The surface that this nanobody covered on UPF0235 protein RF_1332 was part helix and part loop. A helical stretch near the target's C-terminus offered tyrosine and leucine side chains, with charged and polar residues around them.

The target sequence: MNKFYNYNSSSHQVLLNLKVKPNSKQNLISDFVIINNIPYLKLSIKATPEQGKANEEIINYLAKEWKLSRKDIEIIKGHTNSLKTILIKNIDEDYLNLIINSYIK

The starting nanobody: ELQLVESGGGLVQAGGSLTVSCAASGRTSSIVGMAWSRQAPGKERELVAGILLDGRTYYADTVKGRFTISRDNAKNTLYLQMNSLKPEDTAMYYCAAYAESRYSTLNVKRYWGQGTQVTVSG

Folding the sequences together gives this model.
Amino acid sequence: MNKFYNYNSSSHQVLLNLKVKPNSKQNLISDFVIINNIPYLKLSIKATPEQGKANEEIINYLAKEWKLSRKDIEIIKGHTNSLKTILIKNIDEDYLNLIINSYIK
Amino acid sequence: ELQLVESGGGLVQAGGSLTVSCAASGRTSSIVGMAWSRQAPGKERELVAGILLDGRTYYADTVKGRFTISRDNAKNTLYLQMNSLKPEDTAMYYCAAYAESRYSTLNVKRYWGQGTQVTVSG
Repeated sequence: MNKFYNYNSSSHQVLLNLKVKPNSKQNLISDFVIINNIPYLKLSIKATPEQGKANEEIINYLAKEWKLSRKDIEIIKGHTNSLKTILIKNIDEDYLNLIINSYIK
Repeated sequence: ELQLVESGGGLVQAGGSLTVSCAASGRTSSIVGMAWSRQAPGKERELVAGILLDGRTYYADTVKGRFTISRDNAKNTLYLQMNSLKPEDTAMYYCAAYAESRYSTLNVKRYWGQGTQVTVSG
């Protein structure tokens, strides 16, 4: 099930694409959407998009939801864009696969 | 620190049913997810079914509708109920647990059991 993310097994790191909707009523991970043949995990975030508040809340929410350290999650593309790429470090691939597949309905 | 012991494997006729179990002991309060994987001869280990701490589940397409994963949190025991078994389900079935790390660079460490053999004849 590698089509939803790009995992590097030698470094235990993954690149994951997100489509973020800020100013939402709740923080929620839903499912994937395909945009230009690229899968994005949809994420609603309560925080406003300004001054990096949504980006900080994304990291905090994913860390809590997936039992990861905030230090291991970084937005590497799309800091001011609804389409973002995150890098997650120090994650077991099988655990990641279980998490991601739980969102595929 | 976390130990997993599978049981319940065996020989079963095609179309039959079997439940395999996985008892977890040790640092079980740190478990954030559990899963069953299987490895048939000459094939790579594949994820069959999983269950997260919040109860979300995953099933591989090849087993959907036939297999049910469940966990008894009080007993720290994971189950896989396998119905309508096929010869293609023949494999060594491994329990995995994912626990918050204490002494690893990884956020979550994976633990494996020894495996239990399921053989489907006919």

Residues are numbered sequentially along each chain, not by an antibody scheme. Every structure and outcome here is a computed view of the interface, not a laboratory measurement.

At the start, the binder's CDR3 reached from the target's D94, Y95 and L98 to the loops around S69 and N90. CDR2 lay along the target from L98 to Y103, and CDR1 touched its K67 and Y95. Each trial was made from, and compared with, the best design so far, called the baseline.

Trial 1, L106I in CDR3, was predicted to be harmless but no improvement. Leucine rested against the target's H12 and N90, and isoleucine kept both while also reaching D92. These loops seemed to accept either shape of hydrophobic side chain, and the baseline kept its leucine.

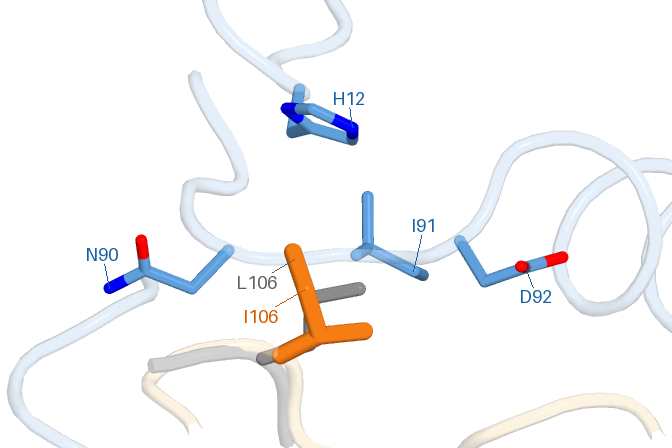
L106I beside target H12, N90, I91 and D92, with the old side chain in gray, the new one in orange and target residues in blue. Each close-up shows one of several predicted models, with close polar atoms joined by dashes; some don't hold up in repeat predictions, and the text doesn't count them.

Trial 2 made the CDR2 substitution G50L, a large predicted loss. The glycine had only grazed the target's L98, and with leucine the binder could no longer be placed confidently. Glycine has no side chain, so its light contact may have marked a tight spot with no room to fill.

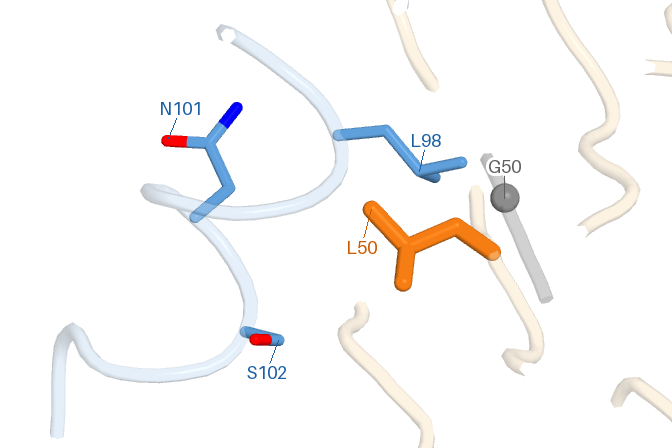
G50L with target L98, N101 and S102.

In trial 3, Y98S in CDR3 was predicted to be very harmful. The tyrosine lay against D94, Y95 and L98 on the target helix, whereas the serine variant had no reliable bound arrangement. Serine was probably far too small to cover the surface that the ring had buried.

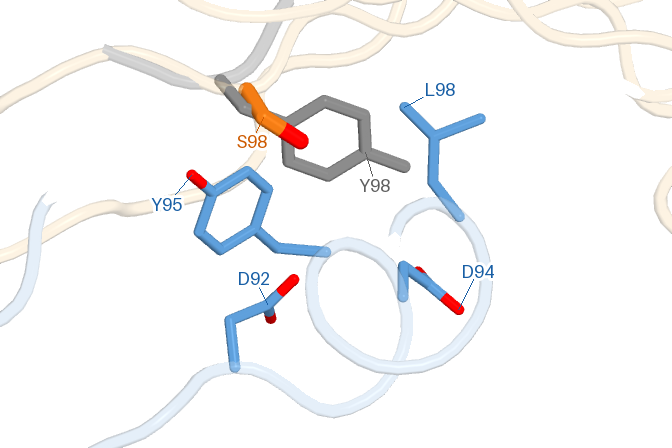
Y98S with target D92, D94, Y95 and L98.

Trial 4 returned to CDR2 with G50Y and gave a large predicted loss. Glycine's faint touch on target L98 gave way to a complex too uncertain to interpret. An aliphatic and an aromatic side chain had now fared alike, suggesting that the position could not take bulk.

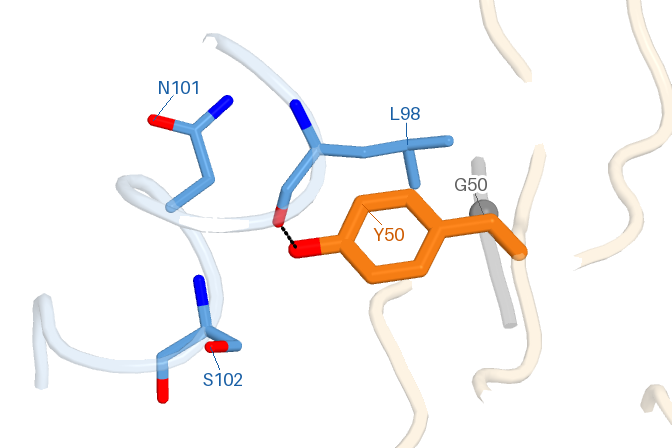
G50Y near target L98, N101 and S102.

Trial 5, L52H in CDR2, was predicted to be harmful. Leucine had nestled against the target's L98 and I99, while histidine held no consistent contact. The more polar ring was presumably a poor partner for those hydrocarbon side chains.

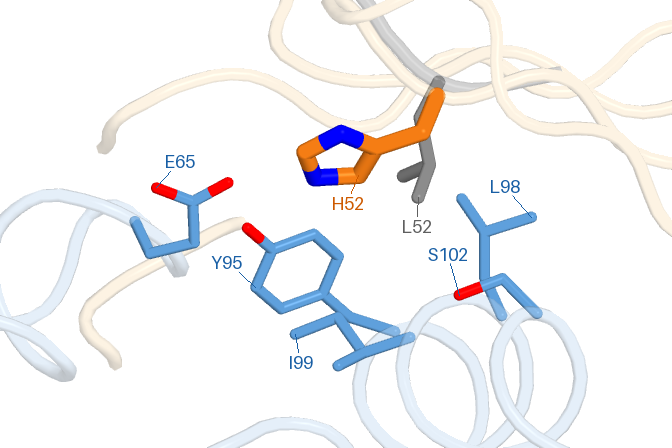
L52H with target E65, Y95, L98, I99 and S102.

Trial 6 combined T57S in CDR2 with Y98R and L106Q in CDR3, and the predicted loss was large. Beforehand, T57 had brushed target S102, Y98 had covered target D94, Y95 and L98, and L106 had met target H12 and N90. Afterward, the binder had no dependable placement. Losing the ring at 98 was a plausible cause, given trial 3, but the substitutions were not separated.

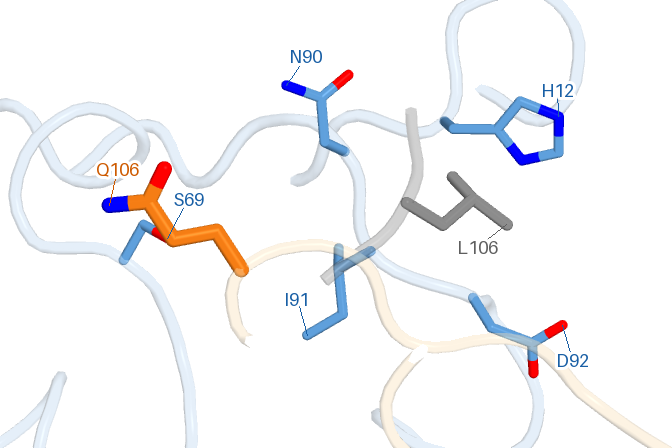
L106Q, with the variant laid onto the earlier design's pose, beside target H12, S69, N90, I91 and D92.

Trial 7 changed every CDR with S29F, Y58F and N107G, a set predicted to be harmful. Position 29 had no stable target contact in either form, and either ring at 58 leaned on target N101. The binder's N107 had touched target L68 and hydrogen-bonded to S69, D72 and the backbone of S69, K89 and N90, whereas glycine merely skimmed target K67. That was the most visible change, though the other substitutions may have contributed.

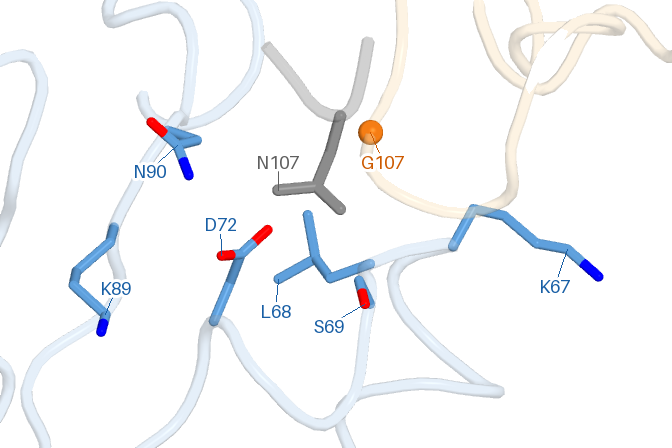
N107G among target K67, L68, S69, D72, K89 and N90.

In trial 8, V108H in CDR3 was predicted to be harmless. Histidine preserved valine's contact with target Y95 and added a hydrogen bond to the backbone of target K67. The bond brought no clear benefit, perhaps because polar groups must give up water to pair with each other. The starting design remained the baseline.

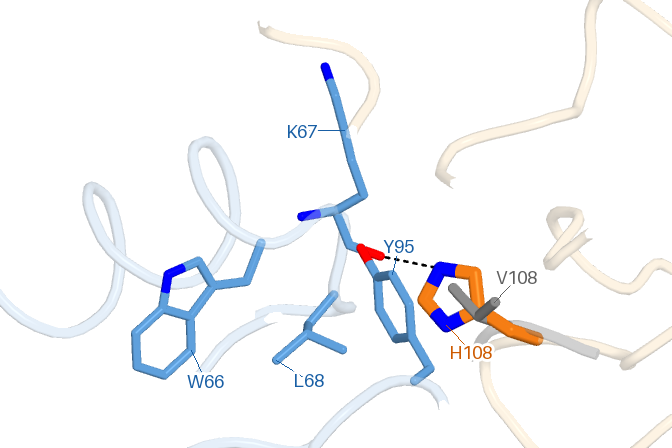
V108H with target W66, K67, L68 and Y95.

Trial 9, N107S in CDR3, was a predicted gain. Serine kept the contact with target L68 and the hydrogen bond to the S69 backbone, but gave up asparagine's other bonds. Next door, the binder's L106 picked up target I91. A small polar residue may have let the loop settle while retaining an anchor that glycine's missing side chain could not supply. N107S entered the baseline.

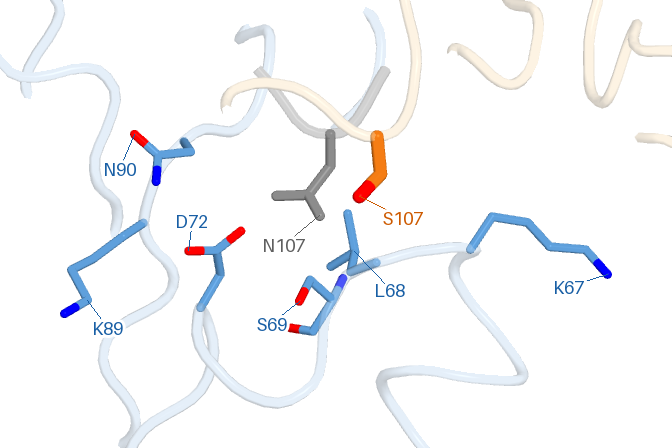
N107S among target K67, L68, S69, D72, K89 and N90.

Trial 10 joined Y58N in CDR2 to V108W and R110N in CDR3, for a large predicted loss. N58 still touched target N101 and added a hydrogen bond to the L98 backbone, while W108 spread from target Y95 to I91 and D92. However, R110's salt bridges to target D92 and D94 were reduced to a hydrogen bond from N110 to D92. The binder's L106 also lost target I91, and S107 lost its bond to target S69. Removing a positive charge beside acidic residues could have been costly, as could crowding the loop with tryptophan.

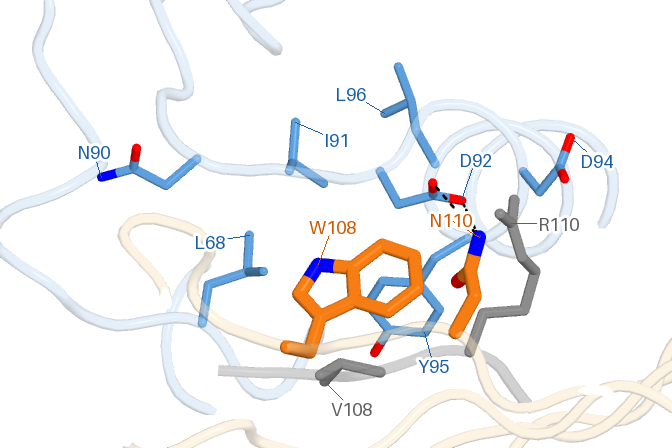
V108W and R110N with target L68, N90, I91, D92, D94 and Y95.

In trial 11, the CDR2 substitution R56Q was predicted to be harmful. Arginine had lain along the target's S102 and Y103 at the end of the helix, and glutamine hardly reached them. The shorter side chain probably offered too little surface there.

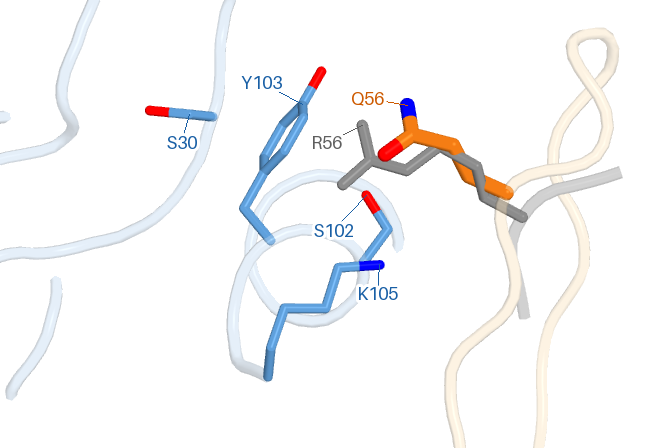
R56Q with target S30, S102, Y103 and K105.

Trial 12, V32M in CDR1, brought a predicted loss. Methionine met the same target residues as valine, K67 and Y95, so the local contacts did not explain it. In CDR3, S107 traded its bond to the target's S69 backbone for a backbone-to-backbone bond with N90, hinting that the longer side chain had shifted the fit.

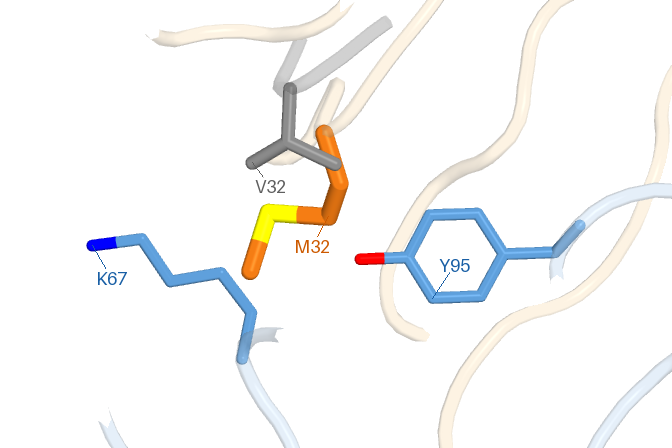
V32M beside target K67 and Y95.

Trial 13 introduced Y98K in CDR3, which was predicted to be very harmful. Tyrosine's seat on target D94, Y95 and L98 was replaced by no trustworthy complex at all. Although lysine might seem a natural partner for D94, a flexible charged chain apparently could not stand in for a broad ring.

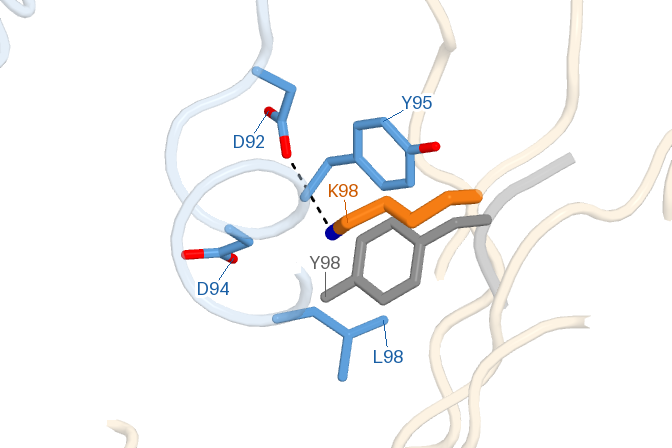
Y98K with target D92, D94, Y95 and L98.

In trial 14, Y103G in the binder's CDR3 was predicted to be harmless. Neither tyrosine nor glycine made a lasting contact with the target, which probably explains why a whole ring could go with so little effect. The substitution was not carried forward.

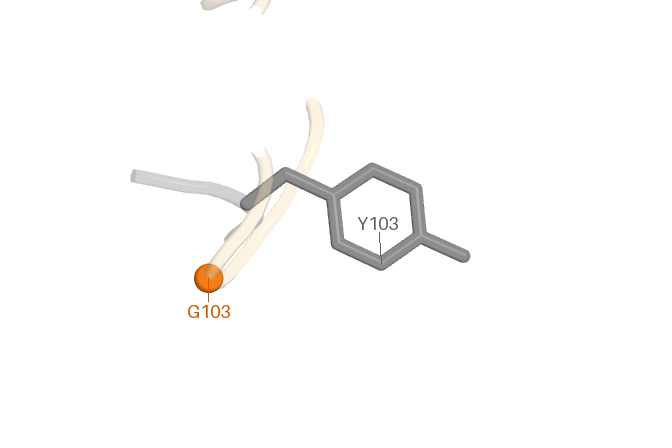
The binder's Y103G, with no target residue close enough to draw.

Trial 15, Y98F in CDR3, was predicted to be helpful. Phenylalanine covered target D94, Y95 and L98 just as tyrosine had, and the framework residue L47 gained a contact with target N97. Set beside the serine, arginine and lysine variants, this suggested that the ring was what mattered. The hydroxyl may have been awkward to bury. The baseline now carried Y98F and N107S.

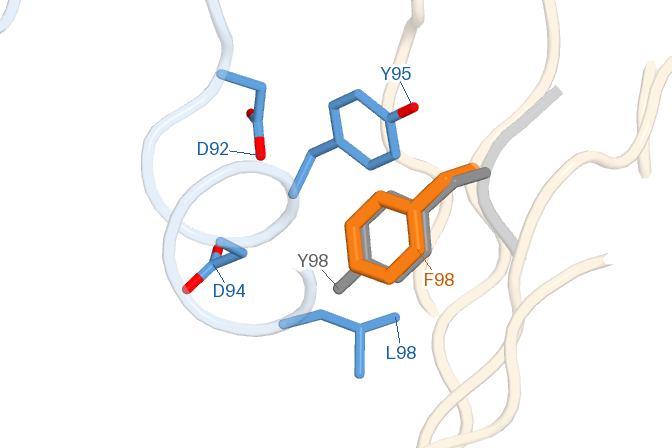
Y98F with target D92, D94, Y95 and L98.

Trial 16 placed L106Y in CDR3 and was predicted to be neutral. Tyrosine kept leucine's contacts with target N90 and I91, and both touched and hydrogen-bonded to target H12. The binder's T105 also reached target N90. There seemed to be room for a ring, but the added contacts gave no clear advantage, and the baseline stayed as it was.

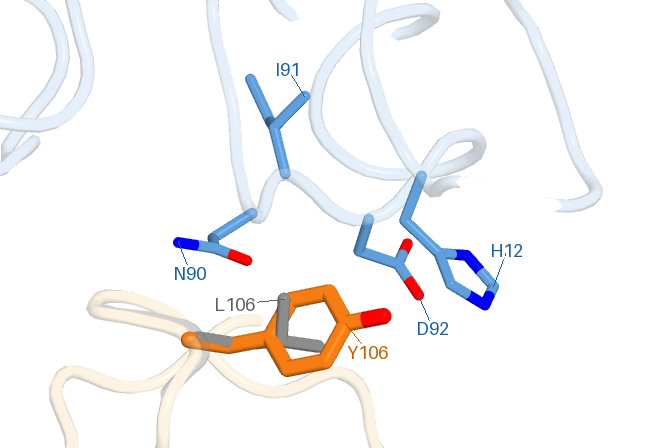
L106Y beside target H12, N90, I91 and D92.

Trial 17 combined V32I, D54R and V108M, one in each CDR, for a predicted loss. I32 kept valine's contacts with target K67 and Y95. R54 formed a salt bridge with target E65, where aspartate had put like charges together. M108 held target Y95 but exchanged K67 for I91 and D92.

Elsewhere, the binder's L52 gained target I99, L53 gained target K67, and R56 moved its hydrogen bond from target Y103 to the S102 backbone. Meanwhile, the binder's L47 lost target N97 and E100 lost target K67. Extra bulk at 32 or 108 may have outweighed the better charge pairing, but no substitution was isolated.

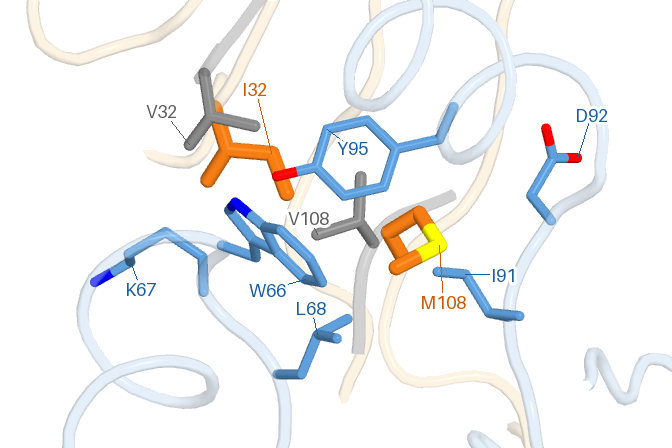
V108M and V32I with target W66, K67, L68, I91, D92 and Y95.

Trial 18 brought together L52V and Y58S in CDR2 and L106F in CDR3, and was predicted to be helpful. The smaller V52 and S58 kept their respective contacts with target L98 and N101, while F106 added target H12 and D92 to leucine's N90 and I91. The binder's L47 also reached target N101, T105 met target N90, and R56 bonded to the target's S102 backbone. A trimmer CDR2 may have sat better on the helix while the ring covered the loops, but the credit belonged to the set, and all three entered the baseline.

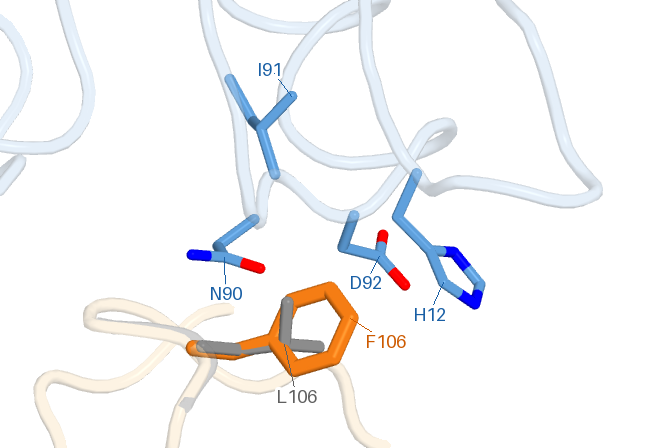
L106F beside target H12, N90, I91 and D92.

That baseline was the best design overall. With L52V, Y58S, Y98F, L106F and N107S, it was a large predicted gain over the start, and its interface was modelled with confidence.

The final nanobody: ELQLVESGGGLVQAGGSLTVSCAASGRTSSIVGMAWSRQAPGKERELVAGIVLDGRTSYADTVKGRFTISRDNAKNTLYLQMNSLKPEDTAMYYCAAFAESRYSTFSVKRYWGQGTQVTVSG

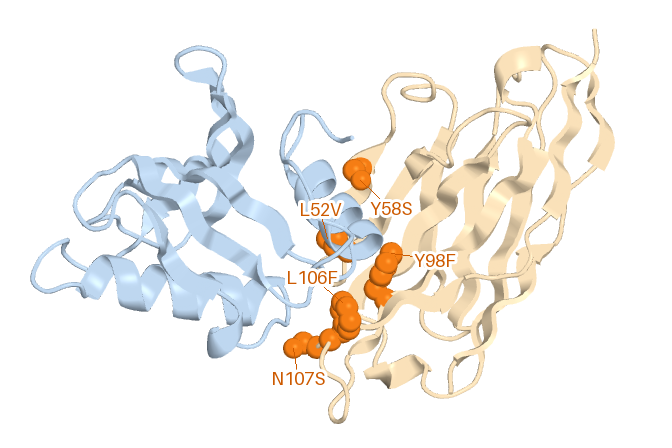
The final complex, with the target in pale blue, the binder in pale orange and side chains that differ from the start as orange spheres.

Against this target, the predictions favor an aromatic ring at binder position 98, lying on the target's D94, Y95 and L98, with phenylalanine the best of those tried. Around it they favor compact hydrophobic residues: valine at 32 against target K67 and Y95, and valine or leucine at 52 against target L98. Position 108, also on target Y95, accepted valine or histidine.

Toward the edges, they favor a long arginine at 56 along target S102 and Y103, and a small serine at 107 bonded to the target's S69 backbone. Arginine at 110 complements target D92 and D94, although it was never changed alone. Position 106 tolerated aliphatic and aromatic side chains against target H12, N90 and I91. Phenylalanine there, like valine at 52 and serine at 58, was supported only as part of a set.

The predictions argue against bulk at binder position 50, small or positively charged replacements at 98, histidine at 52, glutamine at 56 and methionine at 32. They also caution against choosing a side chain just because it adds a hydrogen bond or salt bridge. On this surface, they favor nonpolar side chains that fit the helix, with a few polar anchors around them.